Engineer: The target is a 2'-5' RNA ligase family protein from Saprospirales, with the sequence MASSLLFIALLPDEVIRKEVTQFKEYAATHFRSSRALRSPPHITLISPFRWPEERVGELHTILALFAAEEHPFQLGLDGFNRFPPRVIFVDVERKVELFGLQSRLEAYLEASLNLKNESHHAYNPHMTVAFKDLHRSVFPEAWAYFSQLKYERALLVDALALLQHNGRNWEVSRQFAFEKEGKAE

The starting minibinder is QNYSRKIIRLLRRLLALAEKEGVTTEAQARRLFIEFADMPEEGEADTEDEKILWKAFQEELRRR

Structure prediction before any mutation:
Amino acid sequence: MASSLLFIALLPDEVIRKEVTQFKEYAATHFRSSRALRSPPHITLISPFRWPEERVGELHTILALFAAEEHPFQLGLDGFNRFPPRVIFVDVERKVELFGLQSRLEAYLEASLNLKNESHHAYNPHMTVAFKDLHRSVFPEAWAYFSQLKYERALLVDALALLQHNGRNWEVSRQFAFEKEGKAE
Amino acid sequence: QNYSRKIIRLLRRLLALAEKEGVTTEAQARRLFIEFADMPEEGEADTEDEKILWKAFQEELRRR
């Protein structure tokens, strides 16, 4: 049975996408760490999972239903942080709305599709710019560079993105818009 | 071969996935491996771990 490798994430707008891609390109050029370029800039909500291609329509329907009950919110990006010895990322504001969104989505997917989040760590949102092929001997130099950069942005969270692995890179397969802000109930 | 506990765990998962997906060709095996390496649960695996895992995976597929 054919399956696809997918994950679910939040995507920044076009301006932030270009800026964070430039950070990834800098890491590739100056620190020989290009692995992060295999995906667009994103904040993961549900870690990669394999899903039967014949059930992709079912997944789309469930994600659309979930998203229709969610409301947009602003999320801060502020400078860089790291997970030693090899991950550098744009730091994401630890906002109650974000953790709530992730928790509700995880529960909804499990209840609706028996889709379990493969992550066994507490949710720790971040926007990676270098990882995996960032060598530990290069890591201190890379961190010295990124840690002094001033980068402060506001990201509007207003949709989920489903990303699909094409055998080489991650591509945005589909997005699911949230309920518009300000609607009275 | 004396692989680390991490490599043994990953190899078992990868071989089980290869059987489930019906991998029979080198191209299929390489595609599956690339996808497996991009799954974040084992994202702490570095590129050296990936090299070791790939060699181990190929060796086991040839034996089977």
């Amino acid at each position: 049975m054919a399956s696809s490798l997918l994950f679910i994430a939040l995507l920044p707008d076009e301006v932030i996408r270009k800026e964070v891609t430039q950070f990834k390109e800098y890491a590739a050029t100056h620190f020989r760490s290009s692995r992060a370029l295999r995906s667009p800039p994103h904040i993961t909500l549900i870690s990669p999972f394999r899903w039967p291609e014949e059930r992709v329509g079912e997944l789309h329907t469930i994600l659309a239903l979930f998203a229709a009950e969610e409301h947009p919110f602003q999320l801060g990006l502020d400078g860089f942080n790291r997970f030693p010895p090899r991950v550098i990322f744009v730091d994401v504001e630890r906002k109650v709305e974000l953790f709530g969104l992730q928790s509700r989505l995880e529960a909804y997917l499990e209840a609706s599709l028996n889709l379990k989040n493969e992550s066994h760590h507490a949710y720790n949102p971040h926007m990676t710019v270098a990882f995996k092929d960032l060598h530990r001997s290069v890591f201190p130099e890379a961190w010295a560079y990124f840690s002094q950069l001033k980068y402060e942005r506001a990201l509007l969270v207003d949709a989920l993105a489903l990303l699909q692995h094409n055998g080489r890179n991650w591509e945005v397969s589909r997005q699911f818009a949230f309920e518009k802000e300000g609607k009275a109930e | 071969q004396n692989y680390s506990r991490k490599i043994i765990r990953l190899l078992r998962r990868l071989l089980a996935l290869a059987e489930k997906e019906g991998v029979t060709t080198e191209a299929q095996a390489r595609r599956l491996f690339i996808e497996f390496a991009d799954m974040p649960e084992e994202g702490e695996a570095d590129t050296e771990d990936e090299k070791i895992l790939w060699k181990a995976f190929q060796e086991e597929l040839r034996r089977r």

Every structure and outcome here is computed from a model of the complex, and none is measured.

What does the first step, p.Glu41Asp with p.Ala45Leu in the binder's loop, do?

Analyst: It ranks higher and becomes the parent sequence. Binder Glu41 only grazes target Glu118 and His120, whereas the shorter Asp41 rests against target His121. Leu45 keeps the backbone hydrogen bond to target Lys132. The closer fit at 41 may help, but neither substitution is tested alone.

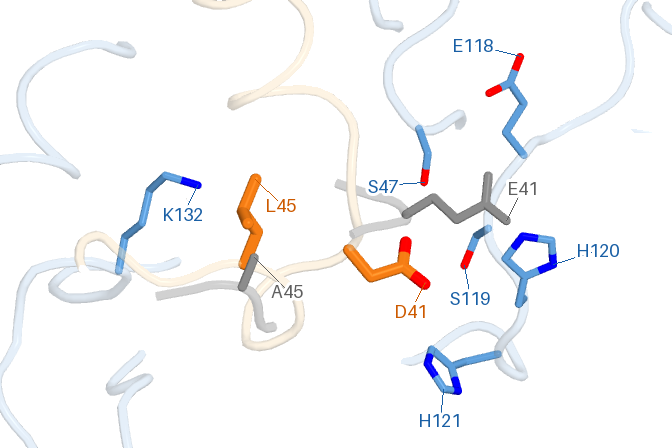
Binder p.Glu41Asp and p.Ala45Leu near target His121 and Lys132, with old side chains gray, new ones orange and target residues blue. Only one of the repeated predictions is pictured each time, with dashes for its possible hydrogen bonds; the text counts only contacts that most of the models share.

Engineer: What about p.Ile34Ala with p.Asp38Ile in helix 2?

Analyst: That is a large predicted loss. Binder Asp38 forms a salt bridge with target Arg35 and a hydrogen bond to target His165. Isoleucine lies against target Leu5 and His165 but can make neither bond, a likely cost beside a positive charge. Ala34 also gives up light contact with target His165 and Gly167.

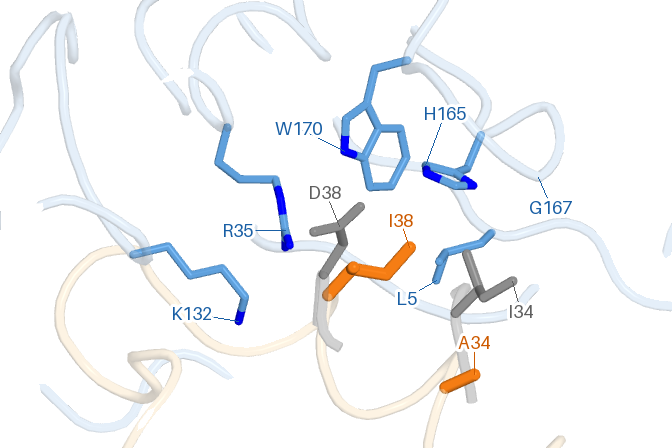
Binder p.Asp38Ile and p.Ile34Ala with target Leu5, Arg35 and His165.

Engineer: And p.Leu17Tyr with p.Glu42Phe?

Analyst: It ranks far lower, with no reliable placement on the target. In the parent sequence, Leu17 leans on target Arg50, and Glu42 hydrogen-bonds to target His126 and Thr128. Phenylalanine cannot supply those bonds, though either ring might be too bulky.

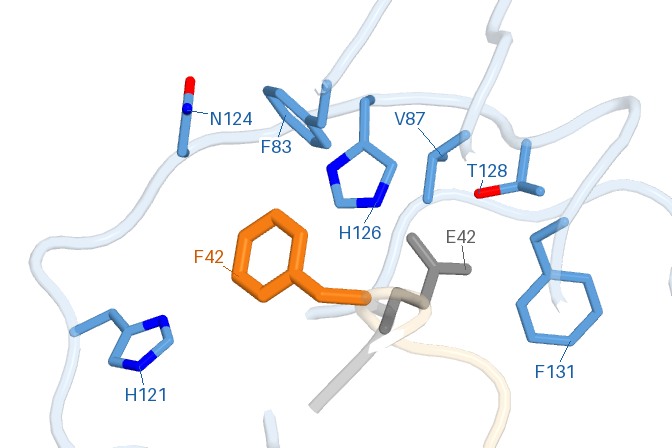
Binder p.Glu42Phe with target His126, Thr128 and Phe131.

Engineer: How does p.Glu21Asn with p.Leu32Phe fare?

Analyst: The ranking is essentially unchanged, so the parent sequence stays. Binder position 21 trades its salt bridge with target Arg50 for a hydrogen bond to target Ser3. Phe32 settles against that arginine as binder Leu17 leaves it, so these exchanges may cancel.

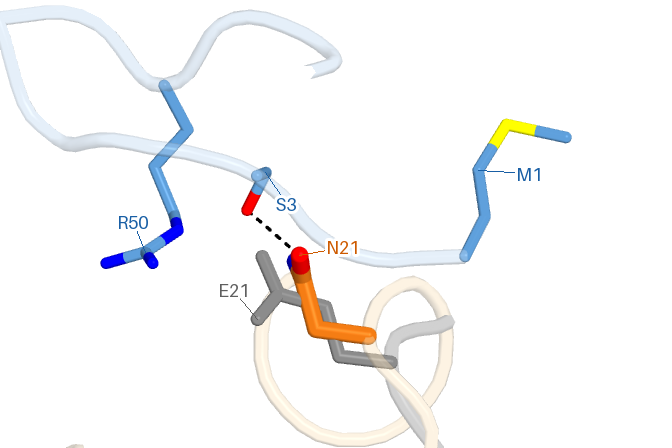
Binder p.Glu21Asn with target Ser3 and Arg50.

Engineer: What comes of p.Pro40Leu with p.Phe57Tyr?

Analyst: A predicted gain, and both carry forward into the new parent sequence. Binder Pro40 has no lasting target contact, while Leu40 makes a backbone hydrogen bond to target Lys132. Removing proline frees a backbone NH and may let the loop adjust. Position 57 stays off the interface, though an indirect contribution is possible. Binder Glu21 also gains hydrogen bonds to target Ser3.

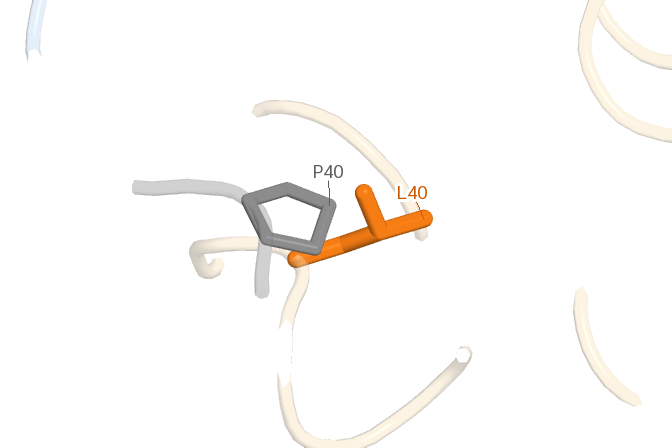
Binder p.Pro40Leu, with no target residue near enough to draw.

Engineer: Suppose we combine p.Leu32Phe with p.Glu35Arg.

Analyst: The design is predicted to bind much worse. Binder Glu35 pairs with target Arg50 and rests on target His165. The new arginine turns to target Ser3 and Leu5 instead, and Phe32 finds no stable contact. Reversing the charge beside the target's arginine is the likelier cause.

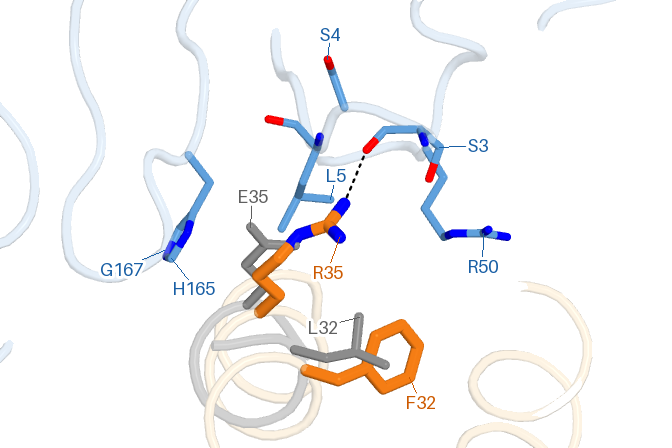
Binder p.Glu35Arg and p.Leu32Phe with target Ser3, Leu5, Arg50 and His165.

Engineer: What happens with p.Met39Trp and p.Asp46Gln?

Analyst: They rank level with the parent sequence and are not kept. Like methionine, binder Trp39 covers target Leu5 and Pro48, and it adds contact with Arg50 and hydrogen bonds to the target's Glu118 and Pro48 backbone. Binder Gln46 hydrogen-bonds to target Arg86, which Asp46 only brushes. Why these additions bring no gain is unclear.

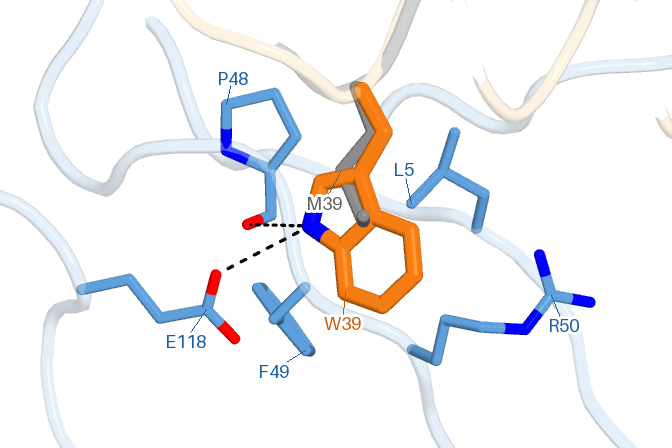
Binder p.Met39Trp with target Leu5, Pro48, Arg50 and Glu118.

Engineer: And p.Leu40Glu with p.Glu50Phe?

Analyst: That pair ranks far lower. Binder Glu40 loses the backbone bond to target Lys132, and Phe50 in helix 3 abandons the salt bridge with target Arg35 without finding another partner. Either loss could matter.

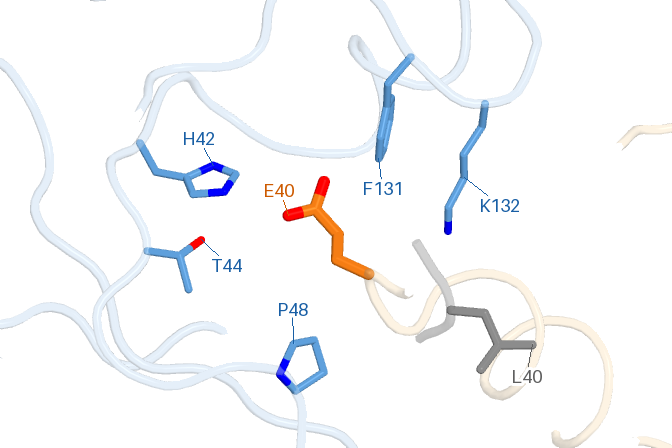
Binder p.Leu40Glu near target Phe131 and Lys132, with the old binder laid onto the new pose.

Engineer: How about p.Glu21Trp with p.Met39Gln?

Analyst: The predicted loss is large. Binder Trp21 lies against target Met1, Ser3 and Arg50 but makes none of glutamate's polar bonds. Binder Gln39 hydrogen-bonds to target Glu118, yet puts a polar amide against target Leu5 and Pro48, which probably prefer a greasy neighbor.

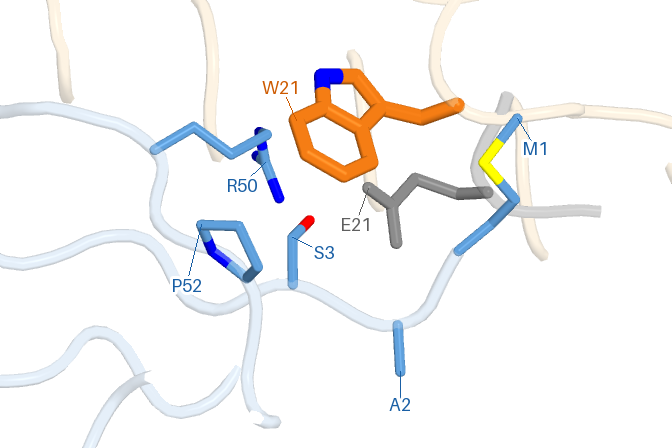
Binder p.Glu21Trp with target Met1, Ser3 and Arg50.

Engineer: What does p.Glu21His with p.Ile34Gln give?

Analyst: A design predicted to bind far worse. Binder His21 only skims target Ser3 and Arg50, and Gln34, like isoleucine, stays marginal near target Arg38 and Gly167. Position 21 is the stronger suspect, since the earlier asparagine bonds to Ser3 and histidine does not.

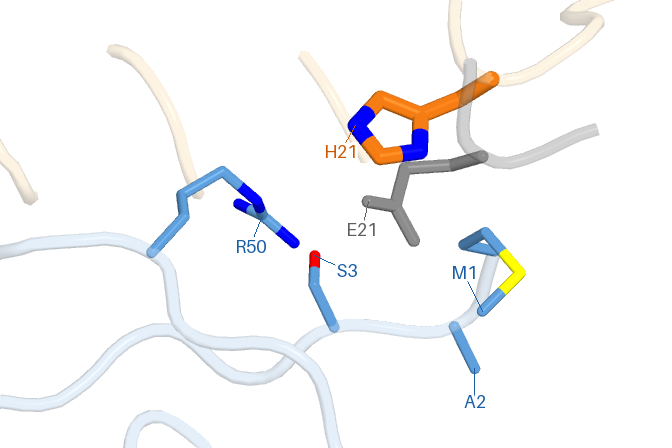
Binder p.Glu21His with target Ser3 and Arg50.

Engineer: Then p.Leu32Phe with p.Glu42Arg?

Analyst: It ranks much lower, and the complex has no dependable arrangement. In the parent sequence, Glu42 rests on target Val87. Phe32 is tolerated in an earlier pairing, so suspicion falls on arginine, whose length and charge may suit this arginine- and lysine-rich target surface poorly.

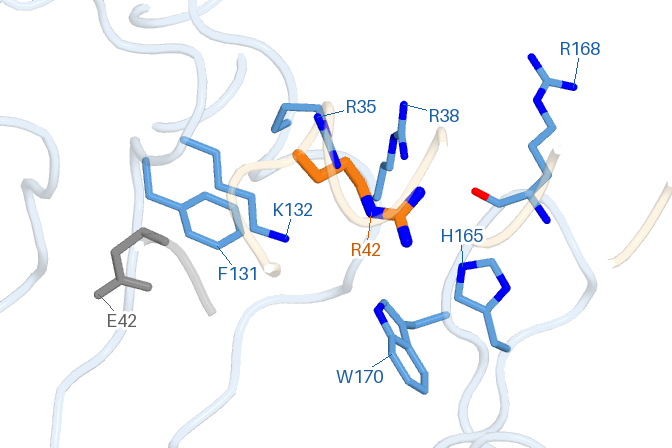
Binder p.Glu42Arg near target Arg35, Arg38 and Lys132, with the variant laid onto the earlier design's pose.

Engineer: What about p.Arg31Ile with p.Asp38Glu?

Analyst: That brings a large predicted loss. Binder Glu38 keeps the charge but loses aspartate's salt bridges with target Arg35 and Arg38, hydrogen-bonding to target Trp170 instead of His165. The binder shifts, and its Ile31 loses touch with target Gly167. Side-chain length at 38 seems to matter as well as charge.

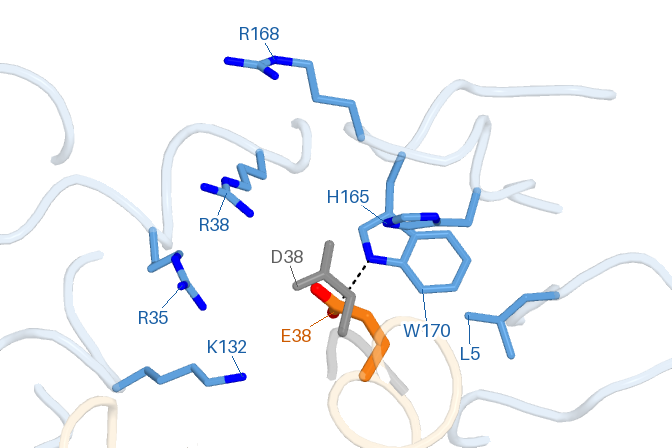
Binder p.Asp38Glu with target Arg35, Arg38, His165 and Trp170.

Engineer: How do p.Glu35Gln and p.Thr47Glu do?

Analyst: They rank lower. Binder Gln35 reduces the salt bridge with target Arg50 to a hydrogen bond. Binder Glu47 makes a backbone bond to target Lys132 but brings negative charge close to target Asp133, where threonine is neutral. Both plausibly weaken the charge match.

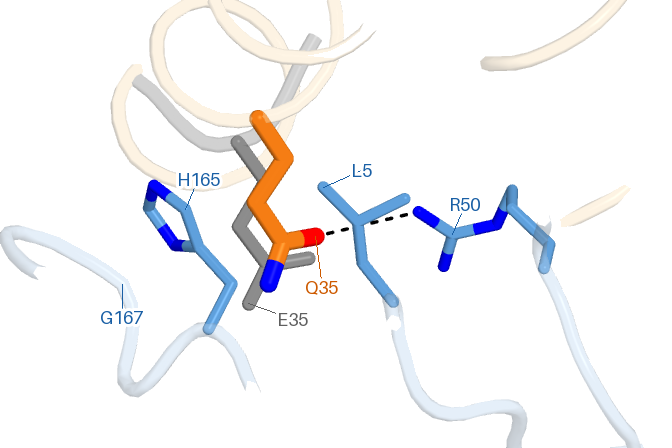
Binder p.Glu35Gln with target Leu5, Arg50 and His165.

Engineer: And p.Asn2His with p.Glu26Leu?

Analyst: The prediction holds steady, and the parent sequence stays. Neither binder position engages the target before or after, which probably explains it.

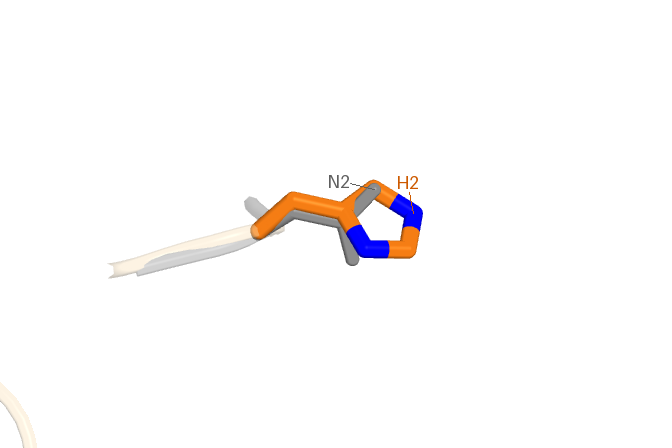
Binder p.Asn2His, with no target residue near enough to draw.

Engineer: What follows from p.Arg31Val with p.Glu50Gln?

Analyst: Much worse predicted binding. Binder Val31 scarcely reaches target Gly167, where the long arginine rests. Binder Gln50 still hydrogen-bonds to target Arg35 but lacks the charge for a salt bridge. Their separate costs are unknown.

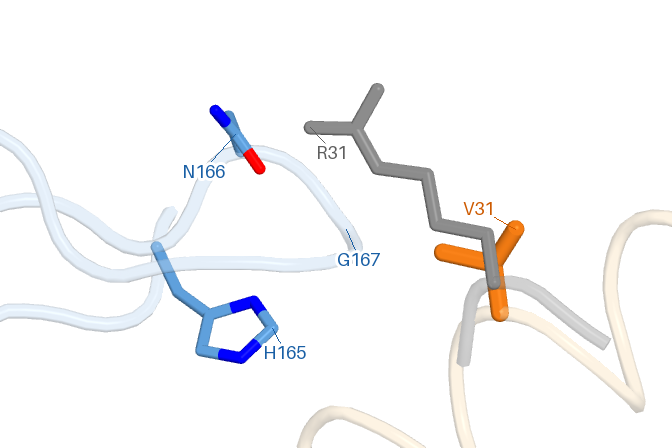
Binder p.Arg31Val with target His165, Asn166 and Gly167.

Engineer: And p.Glu21Thr with p.Leu32Tyr?

Analyst: The pair ranks far lower and yields no trustworthy docking. Binder Thr21 may be too short to bridge target Ser3 and Arg50, and Tyr32 may crowd that arginine, but there are no reliable contacts to check.

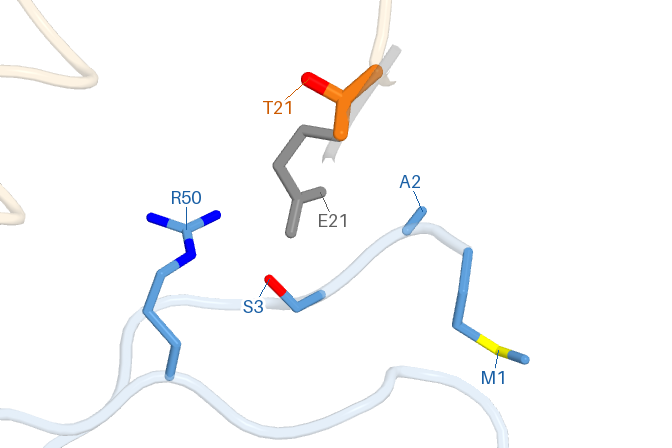
Binder p.Glu21Thr near target Ser3 and Arg50, with the variant laid onto the earlier design's pose.

Engineer: Which design is best overall?

Analyst: The one carrying p.Pro40Leu, p.Glu41Asp, p.Ala45Leu and p.Phe57Tyr. It ranks far above the start, with a confidently predicted interface, and its sequence is QNYSRKIIRLLRRLLALAEKEGVTTEAQARRLFIEFADMLDEGELDTEDEKILWKAYQEELRRR

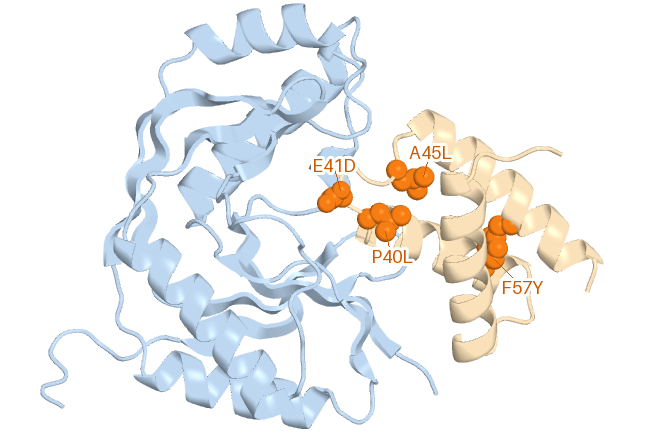
The final complex, with the target pale blue, the binder pale orange and side chains that differ from the start as orange spheres.

Engineer: So what does this target want from a binder?

Analyst: The predictions favor acids facing its arginines: binder Asp38 and Glu50 toward target Arg35, with Asp38 also reaching Arg38 and His165, and binder Glu21 and Glu35 toward target Arg50. At 21, asparagine bonding to target Ser3 is tolerated alongside Phe32.

They also favor a hydrophobic residue at binder 39 over target Leu5 and Pro48, Leu17 against target Arg50, a long Arg31 on target Gly167, and backbone bonds from binder Ala37 and Leu40 to target Lys132.

Since substitutions come in pairs, individual blame is inferred. Still, the predictions argue against lengthening binder Asp38, neutralizing binder 35, 38 or 50, putting arginine at 35, replacing Glu42 with a large aromatic or basic residue, or placing an acid beside target Asp133.